# Designing a minibinder against ribosomal protein bL17

Target, bacterial large ribosomal subunit protein bL17: MGRKLGRSSAQRNALRRTLITQLIEKERIETTEAKAKFVRADAEKLITLAKRGLSARENEPEATATARAVHARRLIAARLNDPEVVKKLFDTIAPRYDKRAGGYTRILKLGRRLGDAAEMVLLEMVEE

Starting minibinder, 82 residues: QREIEVAAALIVIGEYFGDELPEAFDDPRHAEAAKRHIAEAEAGTFTLSDENRATLREVIQDLVDNNDIFAPVFGDTLDLLA

A model of the two together, with the target as the first chain:
Amino acid sequence: MGRKLGRSSAQRNALRRTLITQLIEKERIETTEAKAKFVRADAEKLITLAKRGLSARENEPEATATARAVHARRLIAARLNDPEVVKKLFDTIAPRYDKRAGGYTRILKLGRRLGDAAEMVLLEMVEE
Amino acid sequence: QREIEVAAALIVIGEYFGDELPEAFDDPRHAEAAKRHIAEAEAGTFTLSDENRATLREVIQDLVDNNDIFAPVFGDTLDLLA
């Protein structure tokens, strides 16, 4: 029996979308260690996808490159809930890491939060 | 034109899911078909035939059904495969 995607998945996807959008927009977020790990993975996938969409325009036939860029942008727009942040990803973030093969983010431990003692971290974009 | 658009969608799917591609699908046969056609698209050998059009429609429909946030992303691709 598979997982019940509608119940858990909808809330988890909304949280992921918000946190990923905030990371790209602010380039640093404070969150729990567990949340930072899954946001990091998703955010780095989107950065790579944007880089490859931009790269296709330089290395592939125009029709193919255009189609890849359109699909990449649509997929990224589905994962981010702010069109301005999508624009920033393509115009600023992806070009910033053009020569970097990965590892666009880092996690810095901040210690445990009072109250629930959750491990808190700073998730931030690395400098080129 | 249809072939280029479908190939581009396949490449983007492969880039996004990577090693997690099998988990994107409910039916493992669709995951295997996706893996094959993504590899063809990446290699530049993908062609769209009447036979694989039907298979790819099922594959993309499974993907959208299991990843509902991608329905608006790949709806145009499903239309091309109709």

The site is mostly helical. The target offers nonpolar side chains (L46, L49, L75), small alanines (A63, A67), a histidine (H71) and a strongly basic set of residues (K45, R52, R68, R74, R79). The binder meets them mainly with helices 1 and 4.

All structures and changes in binding here are computed by a model that judges predicted interfaces, and none is measured. Every swap is in the binder, and each variant is compared with the parent sequence, the best design up to that point.

## 1. E5K, A8G and D76N

With E5K, A8G and D76N together, the variant is less likely to bind, by the model. In the parent sequence, E5 of helix 1 hydrogen-bonds to target H71, A8 rests against target A67 and R68, and D76 of helix 4 forms a salt bridge with target R74. The variant cannot be placed reliably. Trading acids for lysine and asparagine may suit this basic surface poorly, and glycine may loosen the helix, but the effects cannot be separated.

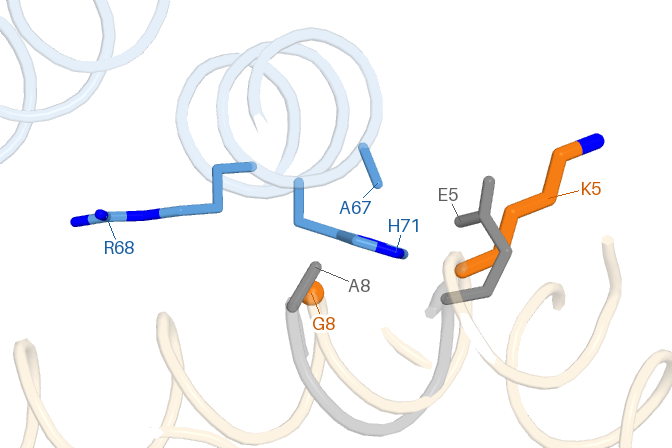
A8G and E5K beside target A67, R68 and H71, with old side chains gray, new ones orange and target residues blue. Only one of the repeated predictions is pictured each time, with dashes for its possible hydrogen bonds; some don't hold up in repeat predictions, and the text doesn't count them.

## 2. E5V, A8M and V73L

Combining E5V, A8M and V73L makes binding less likely, by the model. V73, in helix 4, originally lies against target R74 and L75, but the variant's position is too uncertain to show new contacts. Methionine may crowd the space alanine fills at position 8, though any of the swaps could be responsible.

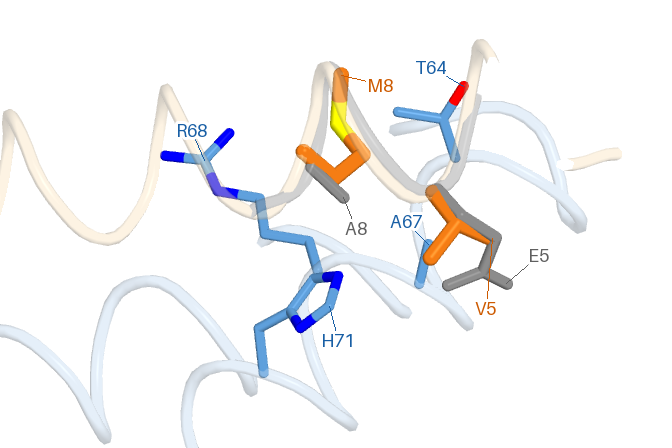
A8M and E5V near target T64, A67, R68 and H71.

## 3. E5F, P22D and V73W

The variant carrying E5F, P22D and V73W is more likely to bind, by the model. F5 gives up the glutamate's side-chain hydrogen bond to target H71, keeps the backbone one, and lies across target A67, V70 and H71. W73 retains valine's contacts with target R74 and L75 while adding ring contact and a hydrogen bond to H71. Loop position 22 has no lasting contact before or after.

Aromatic rings plausibly cover this patch better, although no single swap can take the credit. All three pass into the new parent sequence.

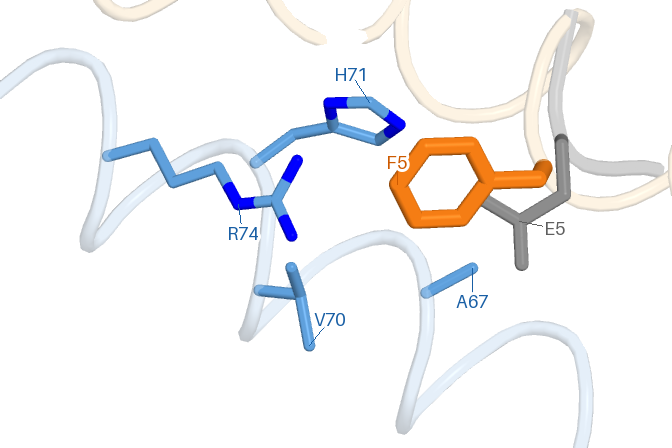
E5F among target A67, V70, H71 and R74.

## 4. T77I

T77I, in helix 4, raises the likelihood of binding, by the model, and is carried forward. Both threonine and isoleucine only graze target H71, while binder Y16 loses its contact with target L46 and its hydrogen bond to target R79. The contacts do not explain the gain; isoleucine may simply suit the helix better.

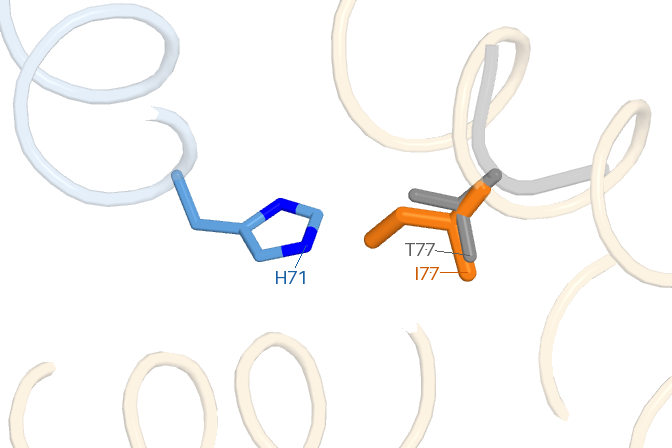
T77I beside target H71.

## 5. Y16V

Y16V leaves the variant about as likely to bind, by the model, so tyrosine stays. At this helix 1 position, valine preserves the backbone hydrogen bond to target K45 and the contact with target L75, and exchanges side-chain contact with K45 for target L49. Elsewhere, binder D76 loses its salt bridge to target R74. A smaller nonpolar residue seems sufficient beside these leucines.

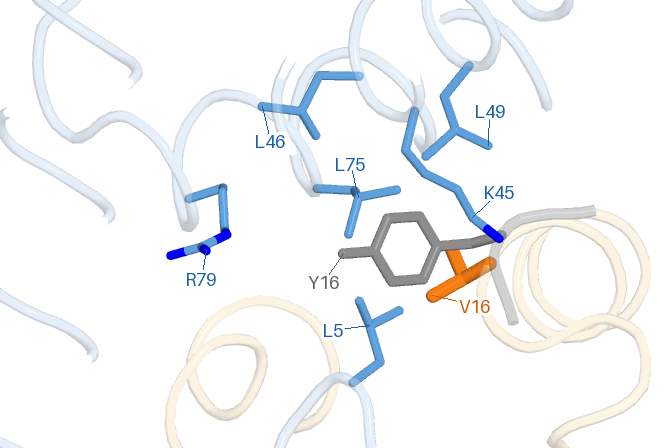
Y16V with target L5, K45, L46, L49, L75 and R79.

## 6. E20T

By the model, binding is about equally likely after E20T, which is not kept. The loop glutamate forms a salt bridge with target K45, whereas threonine merely brushes it. This charge pair apparently contributes little, perhaps because water competes for both partners.

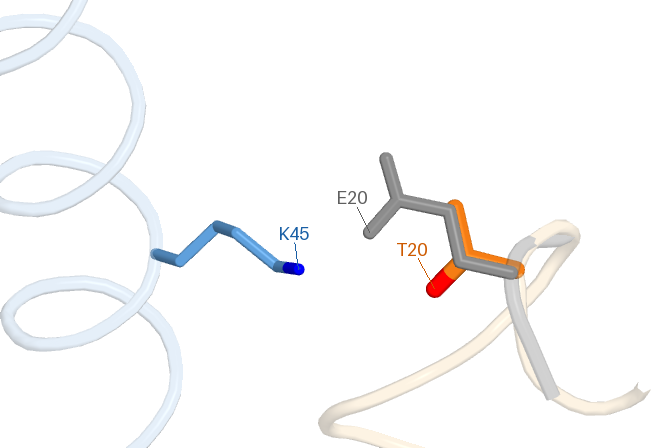
E20T beside target K45.

## 7. E15P

E15P makes the variant less likely to bind, by the model. In helix 1, E15 lies against target R52 and pairs with the charge of target R68. Proline loses the salt bridge and hardly reaches R52. It also lacks the backbone NH that a helix uses for hydrogen bonding, so distortion of the helix is a plausible cause.

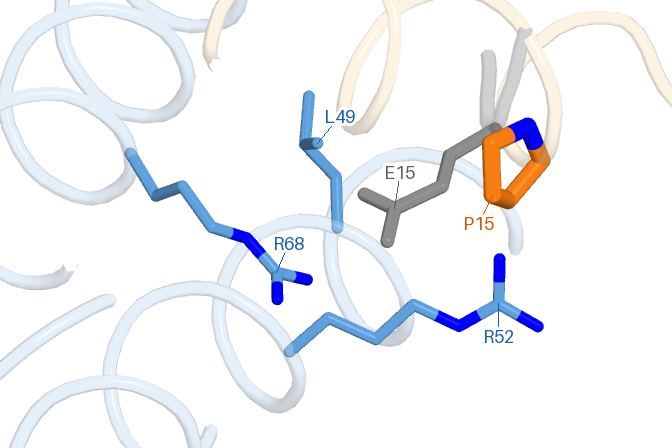
E15P near target L49, R52 and R68.

## 8. W73Q

With W73Q, the likelihood of binding falls, by the model. The tryptophan in helix 4 spans target H71, R74 and L75 and hydrogen-bonds to H71. Glutamine holds only the contact with R74. This single swap suggests that the broad ring supplies a surface that a flexible polar side chain cannot replace.

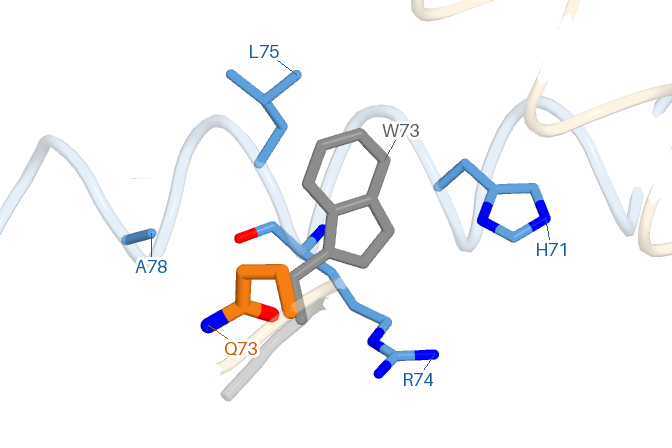
W73Q among target H71, R74, L75 and A78.

## 9. I11L

I11L yields a variant no more or less likely to bind, by the model, and the parent sequence stands. Either residue leans from helix 1 onto target R68. Arginine has a nonpolar stretch below its charged tip, which seems to accept both shapes.

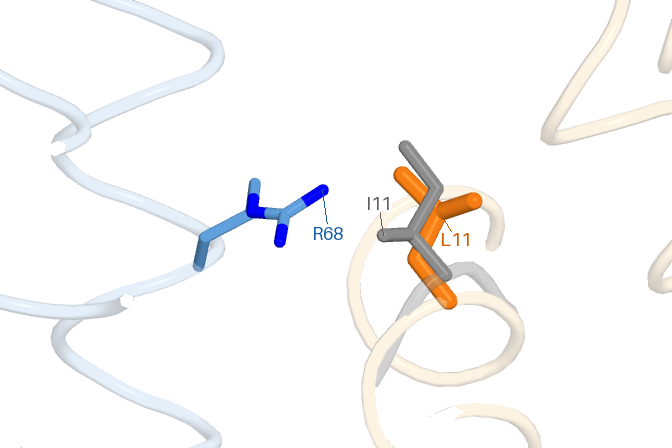
I11L beside target R68.

## 10. A9V

After A9V, the variant is far less likely to bind, by the model. Alanine and valine both touch target H71 from helix 1, and binder Y16 even regains its hydrogen bond to target R79, so the contacts do not account for the drop. One inference is that valine, which branches next to the backbone, fits badly in a tight space and strains the helix.

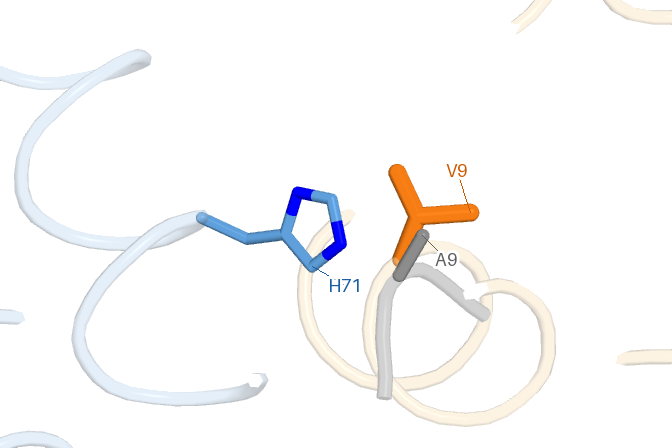
A9V beside target H71.

## 11. L80N

The chance of binding is essentially unchanged by L80N, according to the model, and leucine remains. Neither side chain at this helix 4 position stays in touch with the target, which may be why a polar replacement is tolerated. Binder F5 loses contact with target A67 without evident cost.

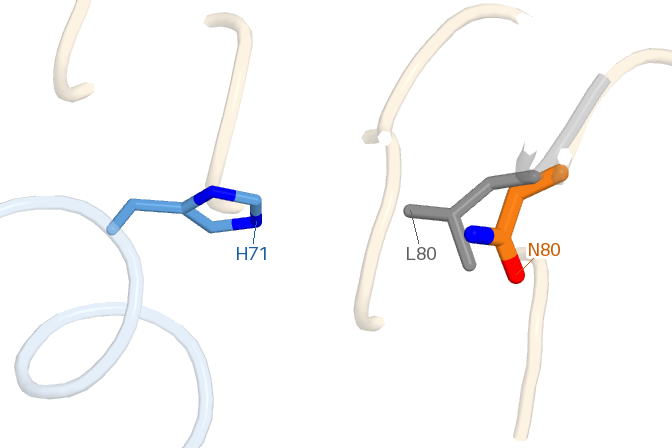
L80N with target H71.

## 12. F5D, I11W and Y16L

Together, F5D, I11W and Y16L leave binding about as likely as before, by the model, and none is adopted. D5 loses contact with target A67 but hydrogen-bonds to target H71. W11 reaches target R52 as well as R68, while L16 keeps target L75 and lets go of K45.

The binder also loses E15's salt bridge and W73's hydrogen bond, while V12 gains target A72 and L75. Gains and losses may cancel among these helix 1 swaps.

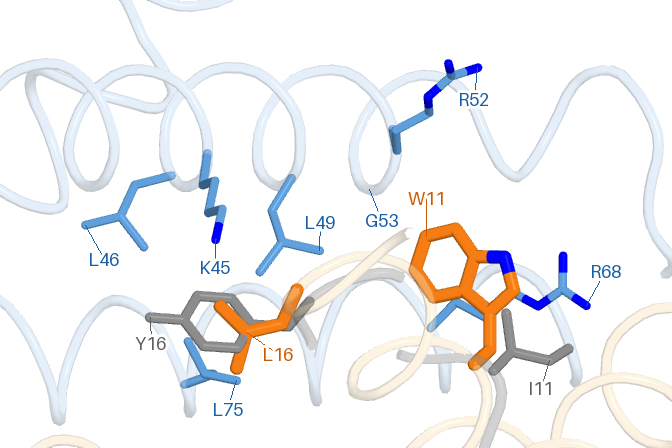
Y16L and I11W with target K45, L46, L49, R52, G53, R68 and L75.

## 13. F5N

By the model, the F5N variant is about as likely to bind as the parent sequence, which is retained. Asparagine drops the contact with target A67, keeps the backbone hydrogen bond to target H71 and adds a side-chain one. Position 5 therefore seems not to require an aromatic ring.

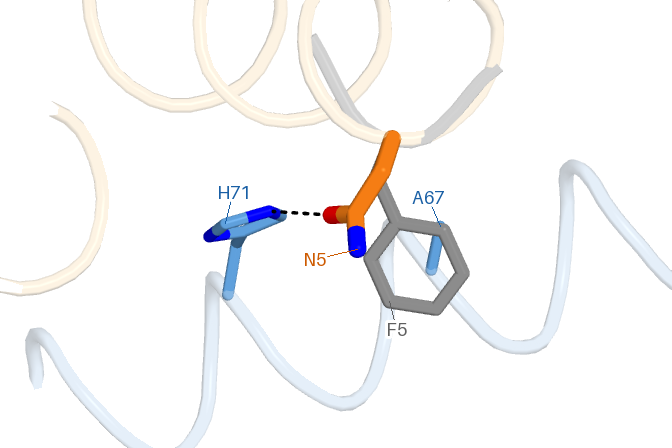
F5N beside target A67 and H71.

## 14. E15L

E15L makes no clear difference to the likelihood of binding, by the model, so glutamate stays. Leucine forfeits the salt bridge with target R68 but lies against target L49 and R52. Nonpolar contact may compensate for the lost charge pair. Since leucine suits helices, the result also suggests that proline's cost in variant 7 comes from its backbone.

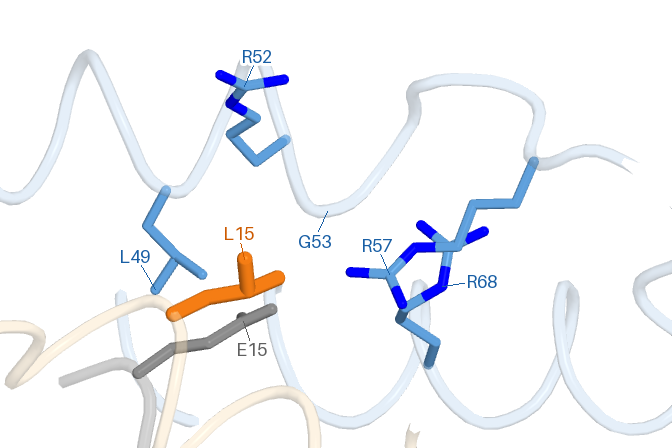
E15L near target L49, R52, G53, R57 and R68.

## 15. G75R

G75R produces a variant more likely to bind, by the model, and it becomes the parent sequence. Neither residue at this helix 4 position makes lasting contact with the target. Elsewhere, binder Y16 recovers target L46 and R79, binder F70 gains target A78, and binder I69 loses target R79. The benefit is probably indirect: arginine favors a helix more than glycine does and may steady the interface residues around it.

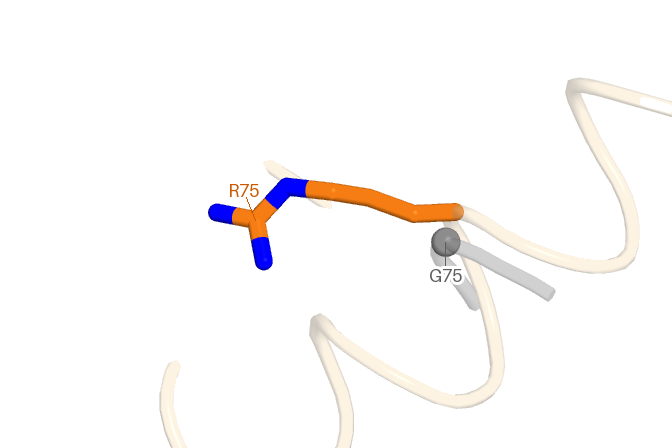
G75R, with no target residue close enough to be drawn.

## 16. I4S, A9M and E15P

With I4S, A9M and E15P, all in helix 1, binding becomes less likely, by the model. I4 rests against target A63 and T64, whereas serine only skims target A67. M9 still meets target H71. P15 keeps target R52 but loses L49 and the salt bridge to R68. Proline is already unfavorable alone, so the effects of serine and methionine remain unresolved.

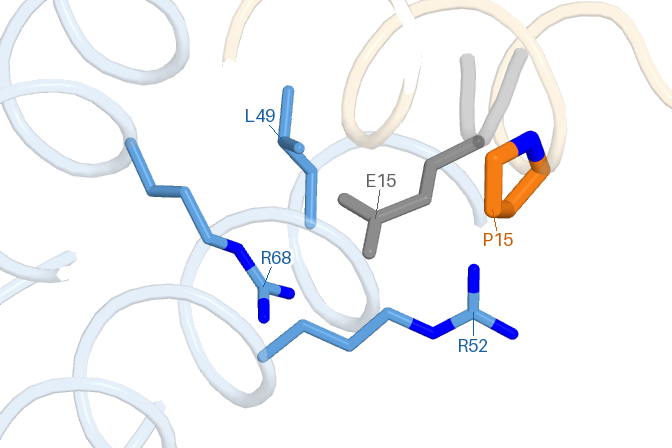
E15P with target L49, R52 and R68.

## 17. D26H

The D26H variant is about as likely to bind, by the model, and is set aside. The loop aspartate has only a glancing contact with target K4, and histidine has no persistent one. There seems to be little here to lose.

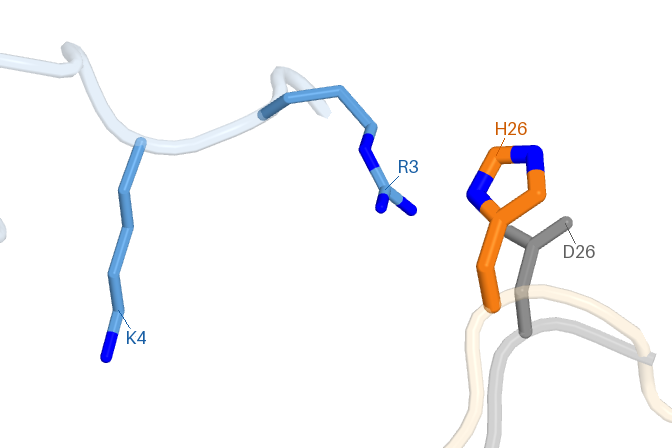
D26H near target R3 and K4.

## 18. F5V

F5V leaves the likelihood of binding roughly level, by the model, and phenylalanine is kept. Valine gives up the ring's contacts with target A67, V70 and H71, yet the backbone hydrogen bond to H71 survives. As with asparagine, this suggests that the ring is dispensable.

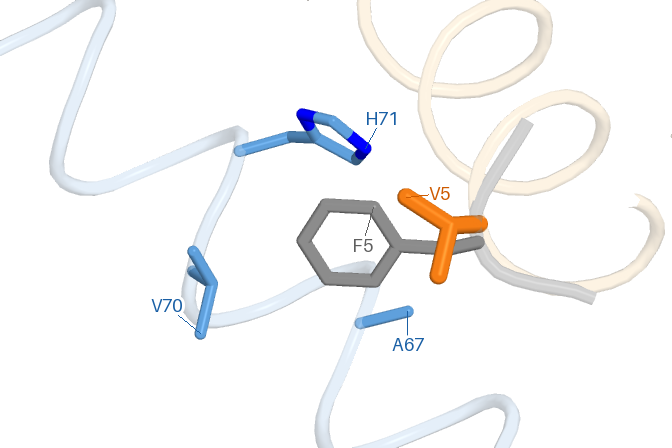
F5V beside target A67, V70 and H71.

## 19. A9V

On the parent sequence that now includes G75R, A9V makes the variant far less likely to bind, by the model. Position 9 still touches target H71, but binder F5, V12 and Y16 lose target V70, L49 and L46, respectively. Valine may shift helix 1 out of place, and the repeated penalty suggests a real constraint within the model.

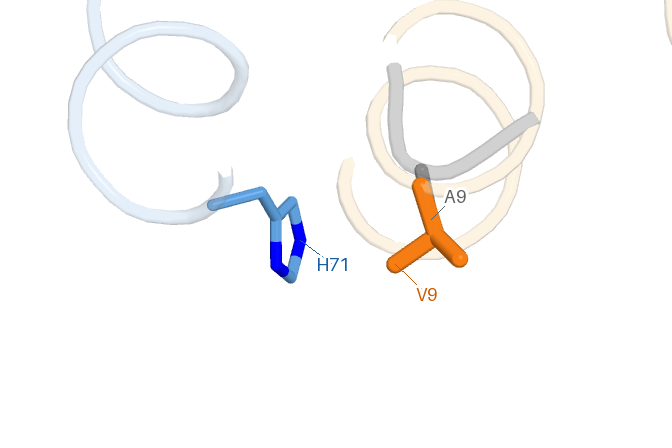
A9V next to target H71.

## The resulting design

The best design overall is variant 15, carrying E5F, P22D, V73W, G75R and T77I. By the model, it is far more likely to bind than the starting design, and its interface is predicted with confidence.

Final sequence: QREIFVAAALIVIGEYFGDELDEAFDDPRHAEAAKRHIAEAEAGTFTLSDENRATLREVIQDLVDNNDIFAPWFRDILDLLA

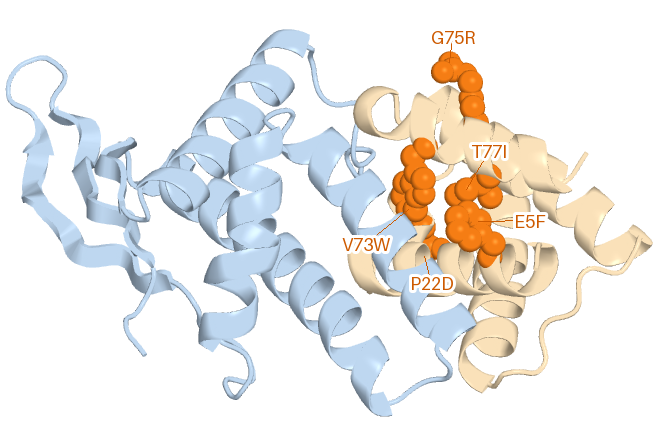
The whole final complex, with the target pale blue, the binder pale orange and side chains that differ from the start as orange spheres.

## What this target wants from a binder

The predictions favor two well-formed helices gathered around target H71 and the nearby leucines. The clearest side-chain preferences are tryptophan at binder position 73, covering target H71, R74 and L75, and alanine at position 9, close against H71. Binder I4, A8, V12, I69 and F70 supply further nonpolar contact, though none is tested alone.

Other binder positions allow more choice. Position 5 accepts phenylalanine, asparagine or valine, each keeping the backbone hydrogen bond to target H71. Position 11 takes isoleucine or leucine, 15 takes glutamate or leucine, and 16 takes tyrosine or valine. Although the target is basic, the salt bridges from binder E15, E20 and D76 each disappear in some variant without a clear predicted cost.

At the edge of the interface and beyond it, the predictions favor isoleucine over threonine at binder position 77 and arginine over glycine at 75, possibly because they support helix 4. They weigh against proline at 15, glutamine at 73 and, most strongly, valine at 9.